The target is a type II toxin-antitoxin system RelE/ParE family toxin from Paraglaciecola.

Target sequence: MVQYFTVNISEGAKQDLENIFDYIFNNSKNFSIASNFVLKLNKALVKSLSFSPTKHPIYKNKIRKFIYPQNTNYVAYFEIFDETKEVIIHIITDTKQYTRYMNLS

Starting minibinder sequence: MDIQDWLELVEDSRLSPEQRLALADAFLAYVKENADELLDFLQGSYDAYPDYPGDGDGDPYTRDDVNFLAEFMARRYKRRARRLQ

A model of the two together, with the target as the first chain:
């Protein structure tokens, strides 16, 4: 029996992805590099969190942490809603630069 | 205009906020009609940046990936246009 969840990205996490795009674009000066990174991160999030999202450890309260395997500097914080079979991604961040998202209380 | 020309146009900082909003809508319409062109453009640059490695076993991009990127870019440009107002 396989349980699949709909993965939804919150407005704040969409903003996070756009900030990640801007960061990579500013460093690479290349739309395709920044676009490919954001596409791959989105694909990884959807793929990993749509199937058995409880495999990812609880970080705090009901918030779980996804570590992006292809670049472990990037993490996502998400919540599972079993009633509606949804995953909502609240935050996507680069842990190497900042830890301010640690106050998810 | 090809996909390269569109991408350069939407990044032009001299456009007014109103022009950027109209351009974002036009870009979405273009991608709807020309998804394969955008897909080919992205596949050609797949391996370019060593600090952001691609998927080594590489699932090819799909129509859903193209749609995601088109909506992502349009949303980004509309947000930037609103900030300039």
């Amino acid at each position: 029996m396989v349980q699949y969840f709909t993965v939804n990205i919150s407005e704040g996490a969409k903003q996070d992805l756009e900030n990640i795009f801007d960061y990579i674009f500013n460093n690479s000066k290349n739309f395709s590099i920044a676009s490919n990174f954001v596409l791959k991160l989105n694909k990884a999030l959807v793929k990993s969190l749509s199937f058995s999202p409880t495999k990812h450890p609880i970080y705090k309260n009901k918030i779980r942490k996804f570590i992006y395997p292809q670049n472990t500097n990037y993490v996502a914080y998400f919540e599972i809603f079993d009633e509606t079979k949804e995953v909502i991604i609240h935050i996507i961040t680069d842990t190497k630069q900042y830890t301010r998202y640690m106050n998810l209380s | 205009m090809d996909i390269q020309d569109w991408l350069e146009l939407v990044e032009d900082s001299r456009l007014s906020p109103e022009q950027r909003l109209a351009l974002a809508d036009a870009f979405l319409a273009y991608v709807k009609e020309n998804a394969d062109e955008l897909l080919d453009f992205l596949q050609g640059s797949y391996d370019a940046y060593p600090d952001y490695p691609g998927d080594g076993d590489g699932d090819p991009y799909t129509r859903d990936d193209v749609n995601f990127l088109a909506e992502f870019m349009a949303r980004r440009y509309k947000r930037r246009a609103r900030r300039l107002q």

Every structure and binding effect described here is a computational prediction, not a measurement.

## Trial 1: Leu7Ala + Phe41Met

The binder's Leu7, in helix 1, grazes target Phe31, while Phe41, in helix 3, rests on target Ser32. If given Leu7Ala + Phe41Met, the binder is expected to bind about as before, so the starting design remains the parent, the design on which changes are made. Ala7 meets target Phe25 and Phe31, and Met41 shifts to Phe31. A lost hydrogen bond to Ser32 may offset these gains.

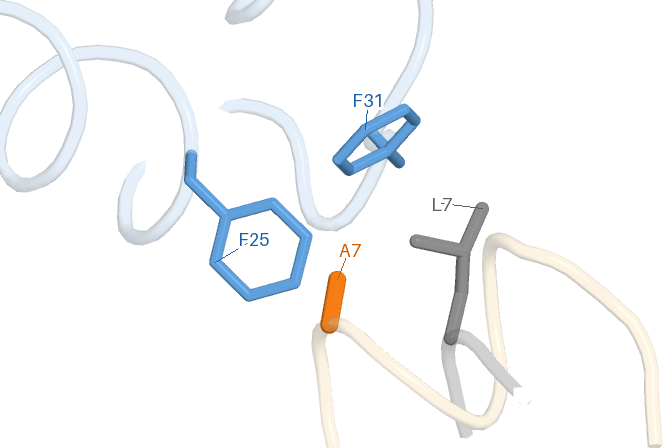
Leu7Ala, with the old side chain gray, the new one orange, and target Phe25 and Phe31 blue. Only one of the repeated predictions is pictured each time, with dashes for its possible hydrogen bonds; the description keeps to bonds found in a majority of the models.

## Trial 2: Leu7Ile + Tyr46Gln + Pro53Leu

Leu7 grazes target Phe31, Tyr46 in helix 3 lies against target Lys40, and loop residue Pro53 skims target Gln70. With all three changes in place, predicted binding is stronger, and this becomes the parent. Ile7 settles against Phe31, Gln46 keeps Lys40, and Leu53 reaches target Asn36, Phe37 and Lys40. The added burial may help, though no single change can be credited.

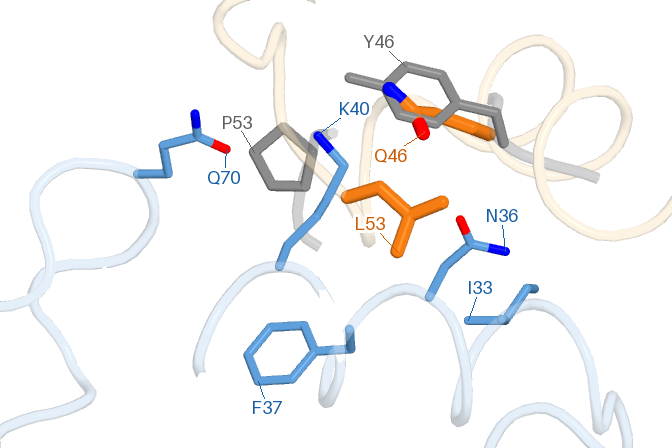
Pro53Leu and Tyr46Gln near target Asn36, Phe37, Lys40 and Gln70.

## Trial 3: Leu53Tyr + Phe72Trp + Arg79Lys

Leu53 covers target Asn36, Phe37 and Lys40. In helix 4, Phe72 sits against target Leu17, Glu18, Phe21 and Val38, and Arg79 engages target Gln15 and Glu18. Modeled together, the changes appear to impair binding and are dropped. Trp72 keeps its partners, Lys79 retains the Glu18 salt bridge, and Tyr53 adds hydrogen bonds, so their contacts do not explain the decline.

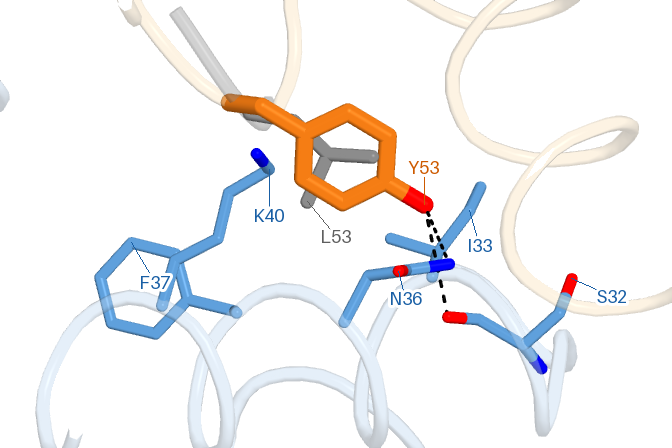
Leu53Tyr near target Ser32, Ile33, Asn36, Phe37 and Lys40.

## Trial 4: Tyr52Phe + Phe68Leu

Loop residue Tyr52 touches target Ile24, Ser28 and Ile33, while Phe68 in helix 4 covers target Val38, Leu39 and Asn42. Given both changes, the binder is predicted to bind no differently, and the parent stays. Phe52 trades Ser28 for target Phe37, and Leu68 keeps only Leu39. The effects may cancel, or both may be small.

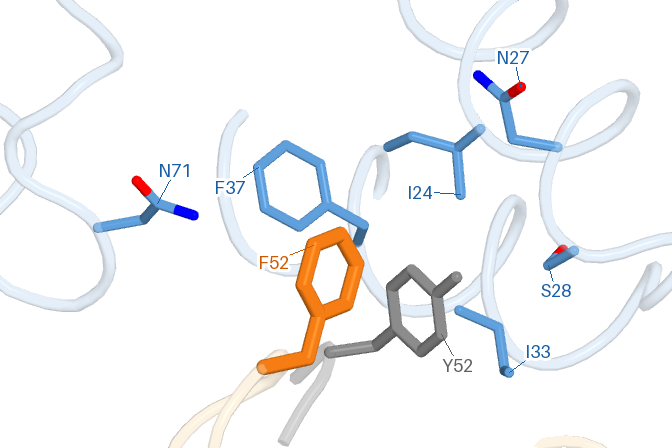
Tyr52Phe near target Ile24, Ser28, Ile33 and Phe37.

## Trial 5: Tyr49Ile

Tyr49, in the loop, hydrogen-bonds to target Asn30 and leans on Ile33. With Tyr49Ile in place, predicted binding is about the same, and the parent is retained. Ile49 meets target Asn36 and Lys40 instead, suggesting that this loop has more than one workable arrangement.

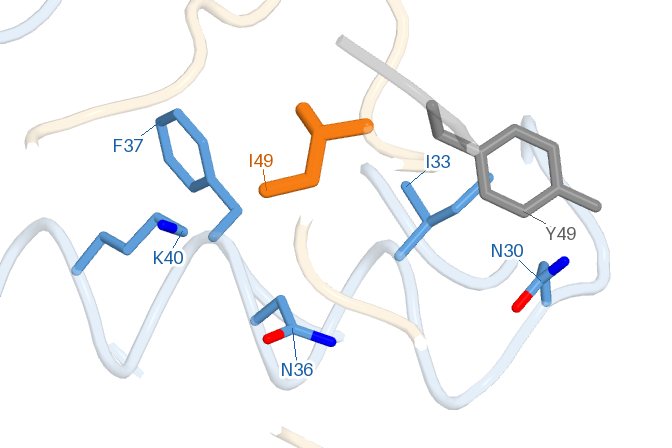
Tyr49Ile near target Asn30, Ile33, Asn36 and Lys40.

## Trial 6: Ser45Gly

Ser45, in helix 3, hydrogen-bonds to target Ser32. What is modeled here is Ser45Gly, and it appears to enhance binding, so it is carried forward. Gly45 only brushes target Ser32 and Asn36. Glycine usually costs helix stability, but removing a side chain may allow a closer fit; the contacts leave the reason open.

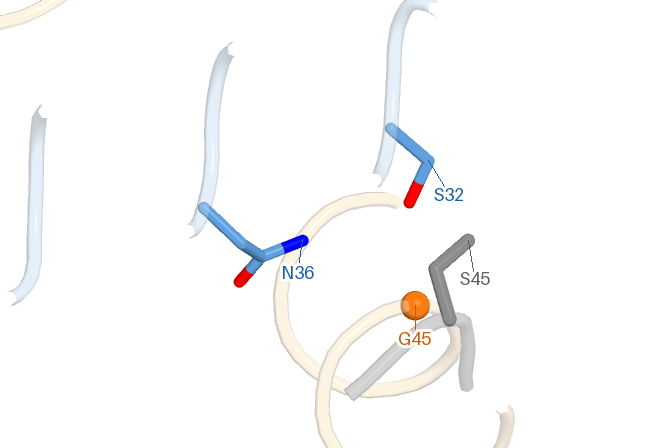
Ser45Gly beside target Ser32 and Asn36.

## Trial 7: Phe68Trp

Phe68 lies across target Val38, Leu39 and Asn42. If given Phe68Trp, the binder is expected to bind much as before, so the parent stands. Trp68 keeps those partners and adds target Leu17. Together with trial 4, this suggests a site that tolerates hydrophobic side chains of different sizes.

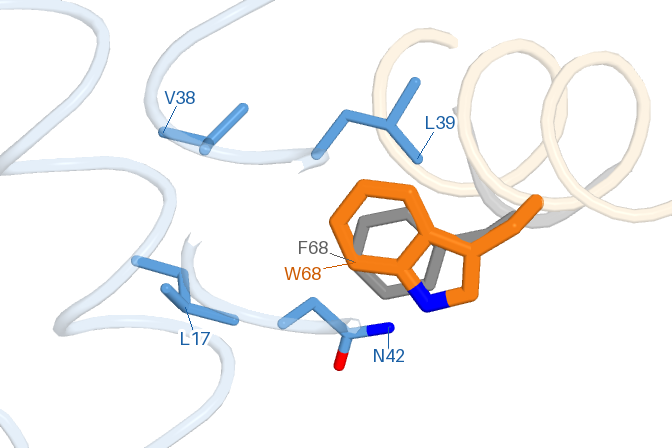
Phe68Trp near target Leu17, Val38, Leu39 and Asn42.

## Trial 8: Gln46Glu + Tyr61Val + Phe72Leu

Gln46 now skims target Asn36 and Lys40. Loop residue Tyr61 hydrogen-bonds to Asn36 and touches target Leu39 and Lys43, while Phe72 occupies the patch around target Phe21. With these changes in place, predicted binding is weaker, and they are dropped. Glu46 meets Lys40, but Val61 hardly reaches the target and Leu72 loses target Phe21 and Val38. Reduced hydrophobic coverage is a plausible cause.

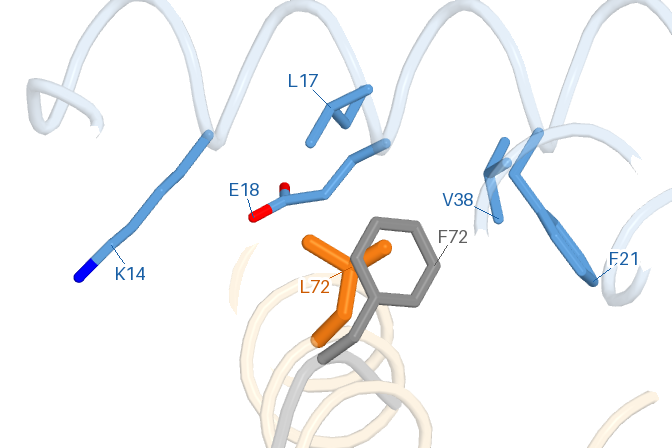
Phe72Leu near target Leu17, Glu18, Phe21 and Val38.

## Trial 9: Arg76Asn

Arg76, in helix 4, lies along target Glu18 and Phe21 and forms a salt bridge with Asp22. When modeled, Arg76Asn appears to impair binding, so arginine stays. Asn76 still touches Glu18, but loses Phe21 and offers Asp22 only a hydrogen bond. This acidic stretch probably rewards arginine's charge and reach.

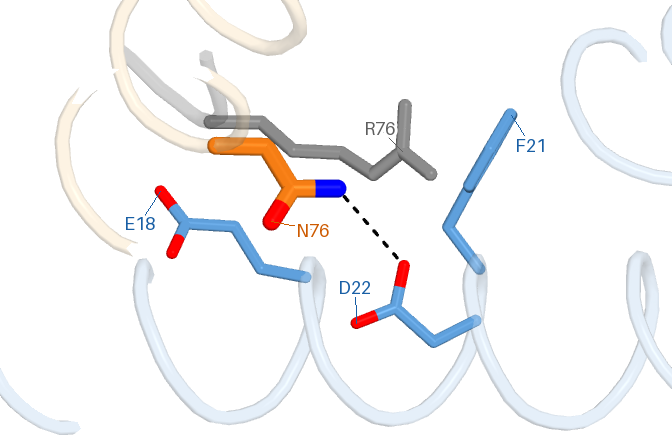
Arg76Asn near target Glu18, Phe21 and Asp22.

## Trial 10: Ile7Met + Tyr77Trp + Arg83Ile

Ile7 rests on target Phe31; in helix 4, Tyr77 grazes that ring and Arg83 grazes target Gln15. Given these changes, the binder is predicted to bind worse, and the parent is kept. Met7 holds Phe31, but Trp77 and Ile83 make no lasting target contact. Binder Met73 also loses Phe31, which may contribute.

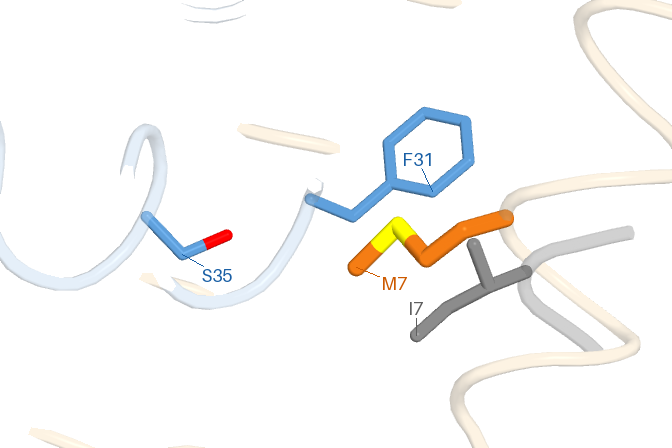
Ile7Met near target Phe31 and Ser35.

## Trial 11: Tyr49Glu + Tyr61Ile + Leu69Thr

Tyr49 contacts target Asn30 and Ile33, Tyr61 contacts target Asn36, Leu39 and Lys43, and Leu69 in helix 4 meets target Ser35. With all three changed, predicted binding is far weaker, so none is kept. Each replacement scarcely reaches the target. Shortening several interface side chains probably leaves gaps, although their shares cannot be separated.

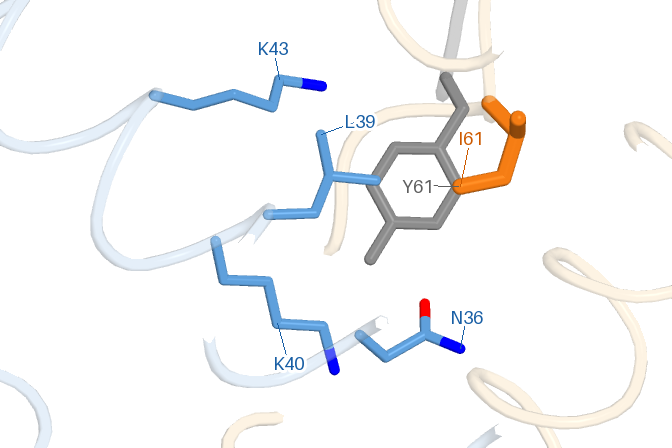
Tyr61Ile near target Asn36, Leu39, Lys40 and Lys43.

## Trial 12: Tyr61Lys

Tyr61 hydrogen-bonds to target Asn36 and lies against Leu39 and Lys43. What is modeled is Tyr61Lys alone, and it appears to enhance binding, giving a new parent. Lys61 keeps only Leu39, so the ring seems dispensable. The local contacts do not explain the gain, but binder Arg79 adds a hydrogen bond to target Asn19 and a salt bridge to Asp22, perhaps through a shift in the binder's seating.

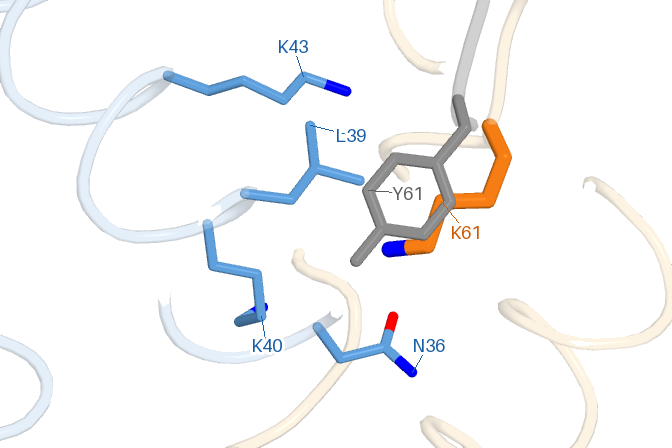
Tyr61Lys near target Asn36, Leu39, Lys40 and Lys43.

## Trial 13: Tyr49Ile + Gly56Ala + Met73Thr

Tyr49 engages target Asn30 and Ile33, loop residue Gly56 skims target Lys40, and Met73 in helix 4 spans target Phe21 and Phe31. Given these changes, the binder is expected to bind far worse, and the parent stays. Ile49 and Ala56 make only glancing contact, and Thr73 loses Phe21. Since Tyr49Ile is tolerated in an earlier parent, suspicion falls on losing methionine's reach or glycine's flexibility.

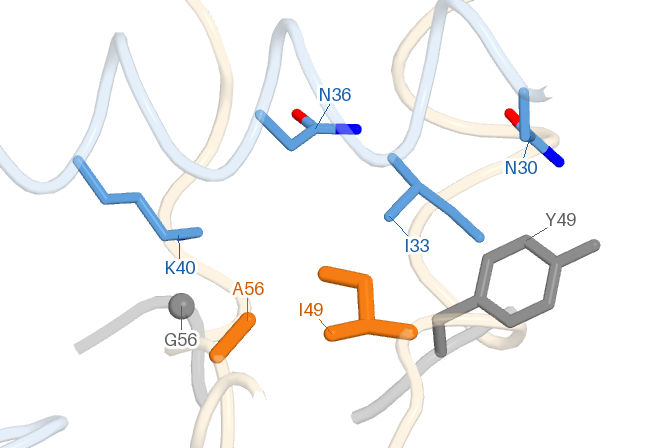
Tyr49Ile and Gly56Ala near target Asn30, Ile33, Asn36 and Lys40.

## Trial 14: Leu42Ala + Tyr49Met

Leu42, in helix 3, rests on target Asn36 and makes a backbone hydrogen bond to it, while Tyr49 engages target Asn30 and Ile33. With both changes in place, predicted binding is far weaker, and they are dropped. The variant cannot be placed reliably on the target, so its contacts are unknown and lost packing is only a guess.

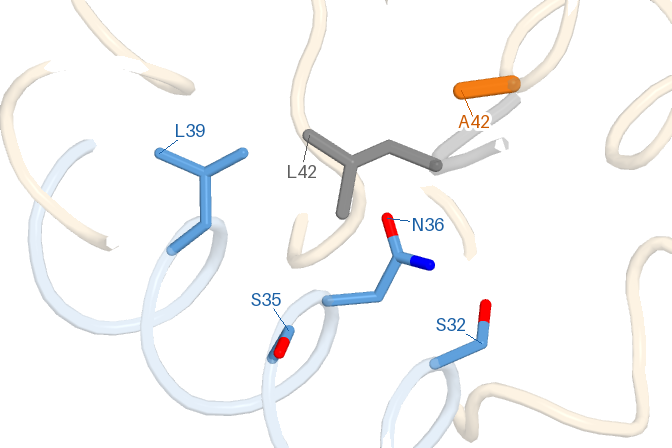
Leu42Ala, overlaid on the parent's pose, near target Ser32, Ser35, Asn36 and Leu39.

## Trial 15: Gly54Thr + Phe72Leu

Loop residue Gly54 brushes target Gln70, and Phe72 covers target Leu17, Glu18, Phe21 and Val38. Modeled as a pair, the changes appear to impair binding and are not kept. Thr54 makes little contact, and Leu72 again loses Val38. Leucine may be too small for this patch, though threonine could also strain the loop.

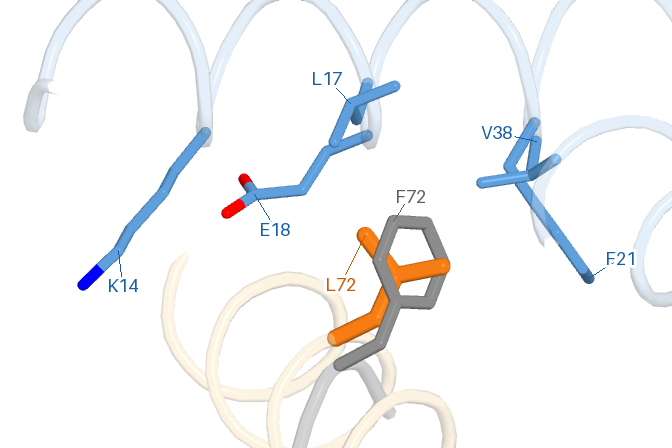
Phe72Leu near target Leu17, Glu18, Phe21 and Val38.

## Trial 16: Ser13Ala + Glu71Asp

Neither Ser13, in a binder loop, nor Glu71, in helix 4, touches the target consistently. If given both changes, the binder is predicted to bind better, and this becomes the parent. The new residues also lack steady contact, but the backbones of binder Gly45 and Gly54 gain hydrogen bonds to target Ser32 and Lys40, and binder Asp57 pairs with target Lys47. Other contacts are lost, and the benefit is presumably indirect.

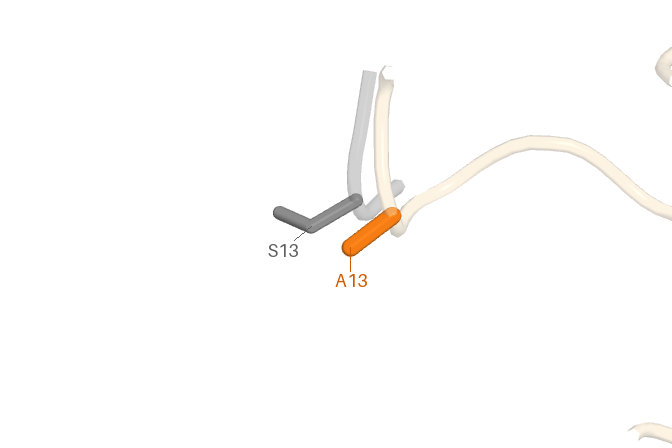
Ser13Ala, with no target residue close enough to draw.

## Trial 17: Leu69Ser

Leu69 sits against target Ser35 and Leu39. With Leu69Ser in place, predicted binding is far weaker, so leucine stays. Ser69 hardly reaches Leu39, and polar links to target Lys40, Lys43 and Lys47 disappear elsewhere. A small polar side chain probably leaves a hydrophobic space unfilled and unsettles the surrounding interface.

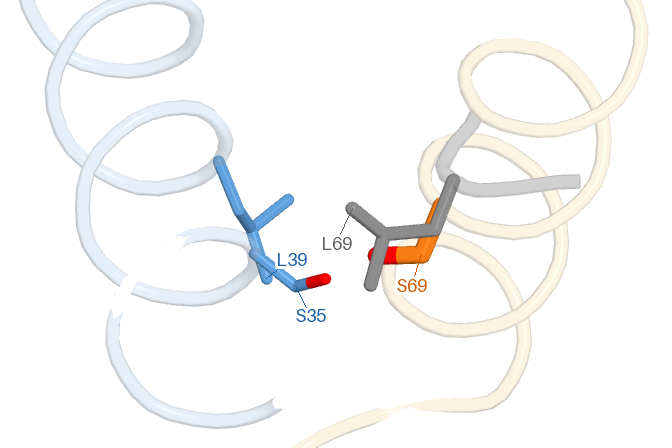
Leu69Ser beside target Ser35 and Leu39.

## Trial 18: Asp2Thr + Phe68Trp + Leu69Ser

Asp2, near the binder's N-terminus, has no regular target partner. Phe68 covers target Val38, Leu39 and Asn42, and Leu69 meets target Ser35 and Leu39. The modeled combination appears to impair binding greatly and is dropped. Thr2 stays uninvolved, Trp68 keeps its partners, and Ser69 again only grazes Leu39. The larger neighboring ring apparently cannot make up for the missing leucine.

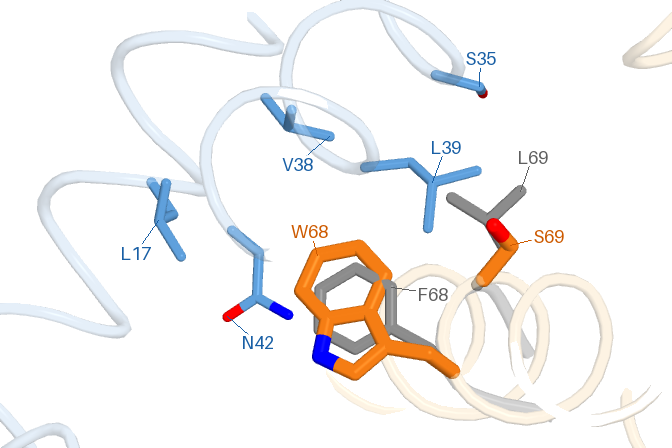
Phe68Trp and Leu69Ser near target Ser35, Val38, Leu39 and Asn42.

## What the target wants

The best design comes from trial 16 and carries Leu7Ile + Ser13Ala + Ser45Gly + Tyr46Gln + Pro53Leu + Tyr61Lys + Glu71Asp. It is predicted to bind far better than the start, with a confidently modeled interface.

Final sequence: MDIQDWIELVEDARLSPEQRLALADAFLAYVKENADELLDFLQGGQDAYPDYLGDGDGDPKTRDDVNFLADFMARRYKRRARRLQ

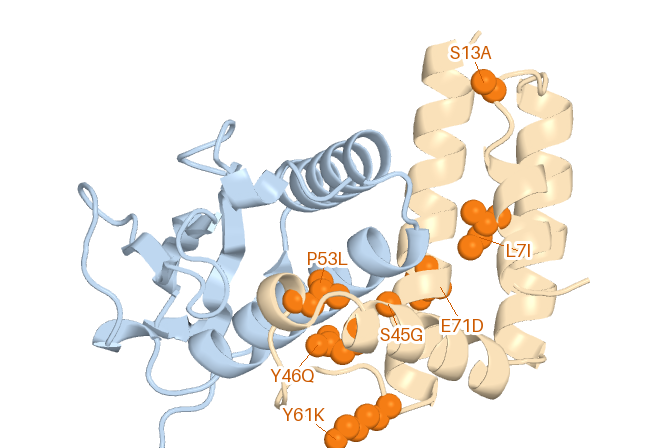
The final complex, with the target pale blue, the binder pale orange, and side chains that differ from the start as orange spheres.

The predictions favor a hydrophobic face on binder helix 4: Leu69 against target Ser35 and Leu39, Phe72 across target Leu17, Phe21 and Val38, and Met73 between target Phe21 and Phe31. Of these, only Leu69 is tested alone. Binder position 68 appears more tolerant of size. Alongside this face, long positive side chains at 75, 76 and 79 complement target Glu11, Glu18 and Asp22, with the clearest evidence for Arg76.

Elsewhere, the favored binder places Ile7 on target Phe31, Leu42 and a tiny Gly45 by target Asn36 and Ser32, and bulky loop residues at 49, 52 and 53 over target Ile33 and Phe37. Its aspartates at 57, 59 and 65 meet target Lys47, Lys40 and Lys43, and lysine is preferred to tyrosine at 61. The predictions argue against making the hydrophobic core smaller or more polar, against replacing Arg76 with a short neutral residue, and against assuming that a larger ring or an extra hydrogen bond will help.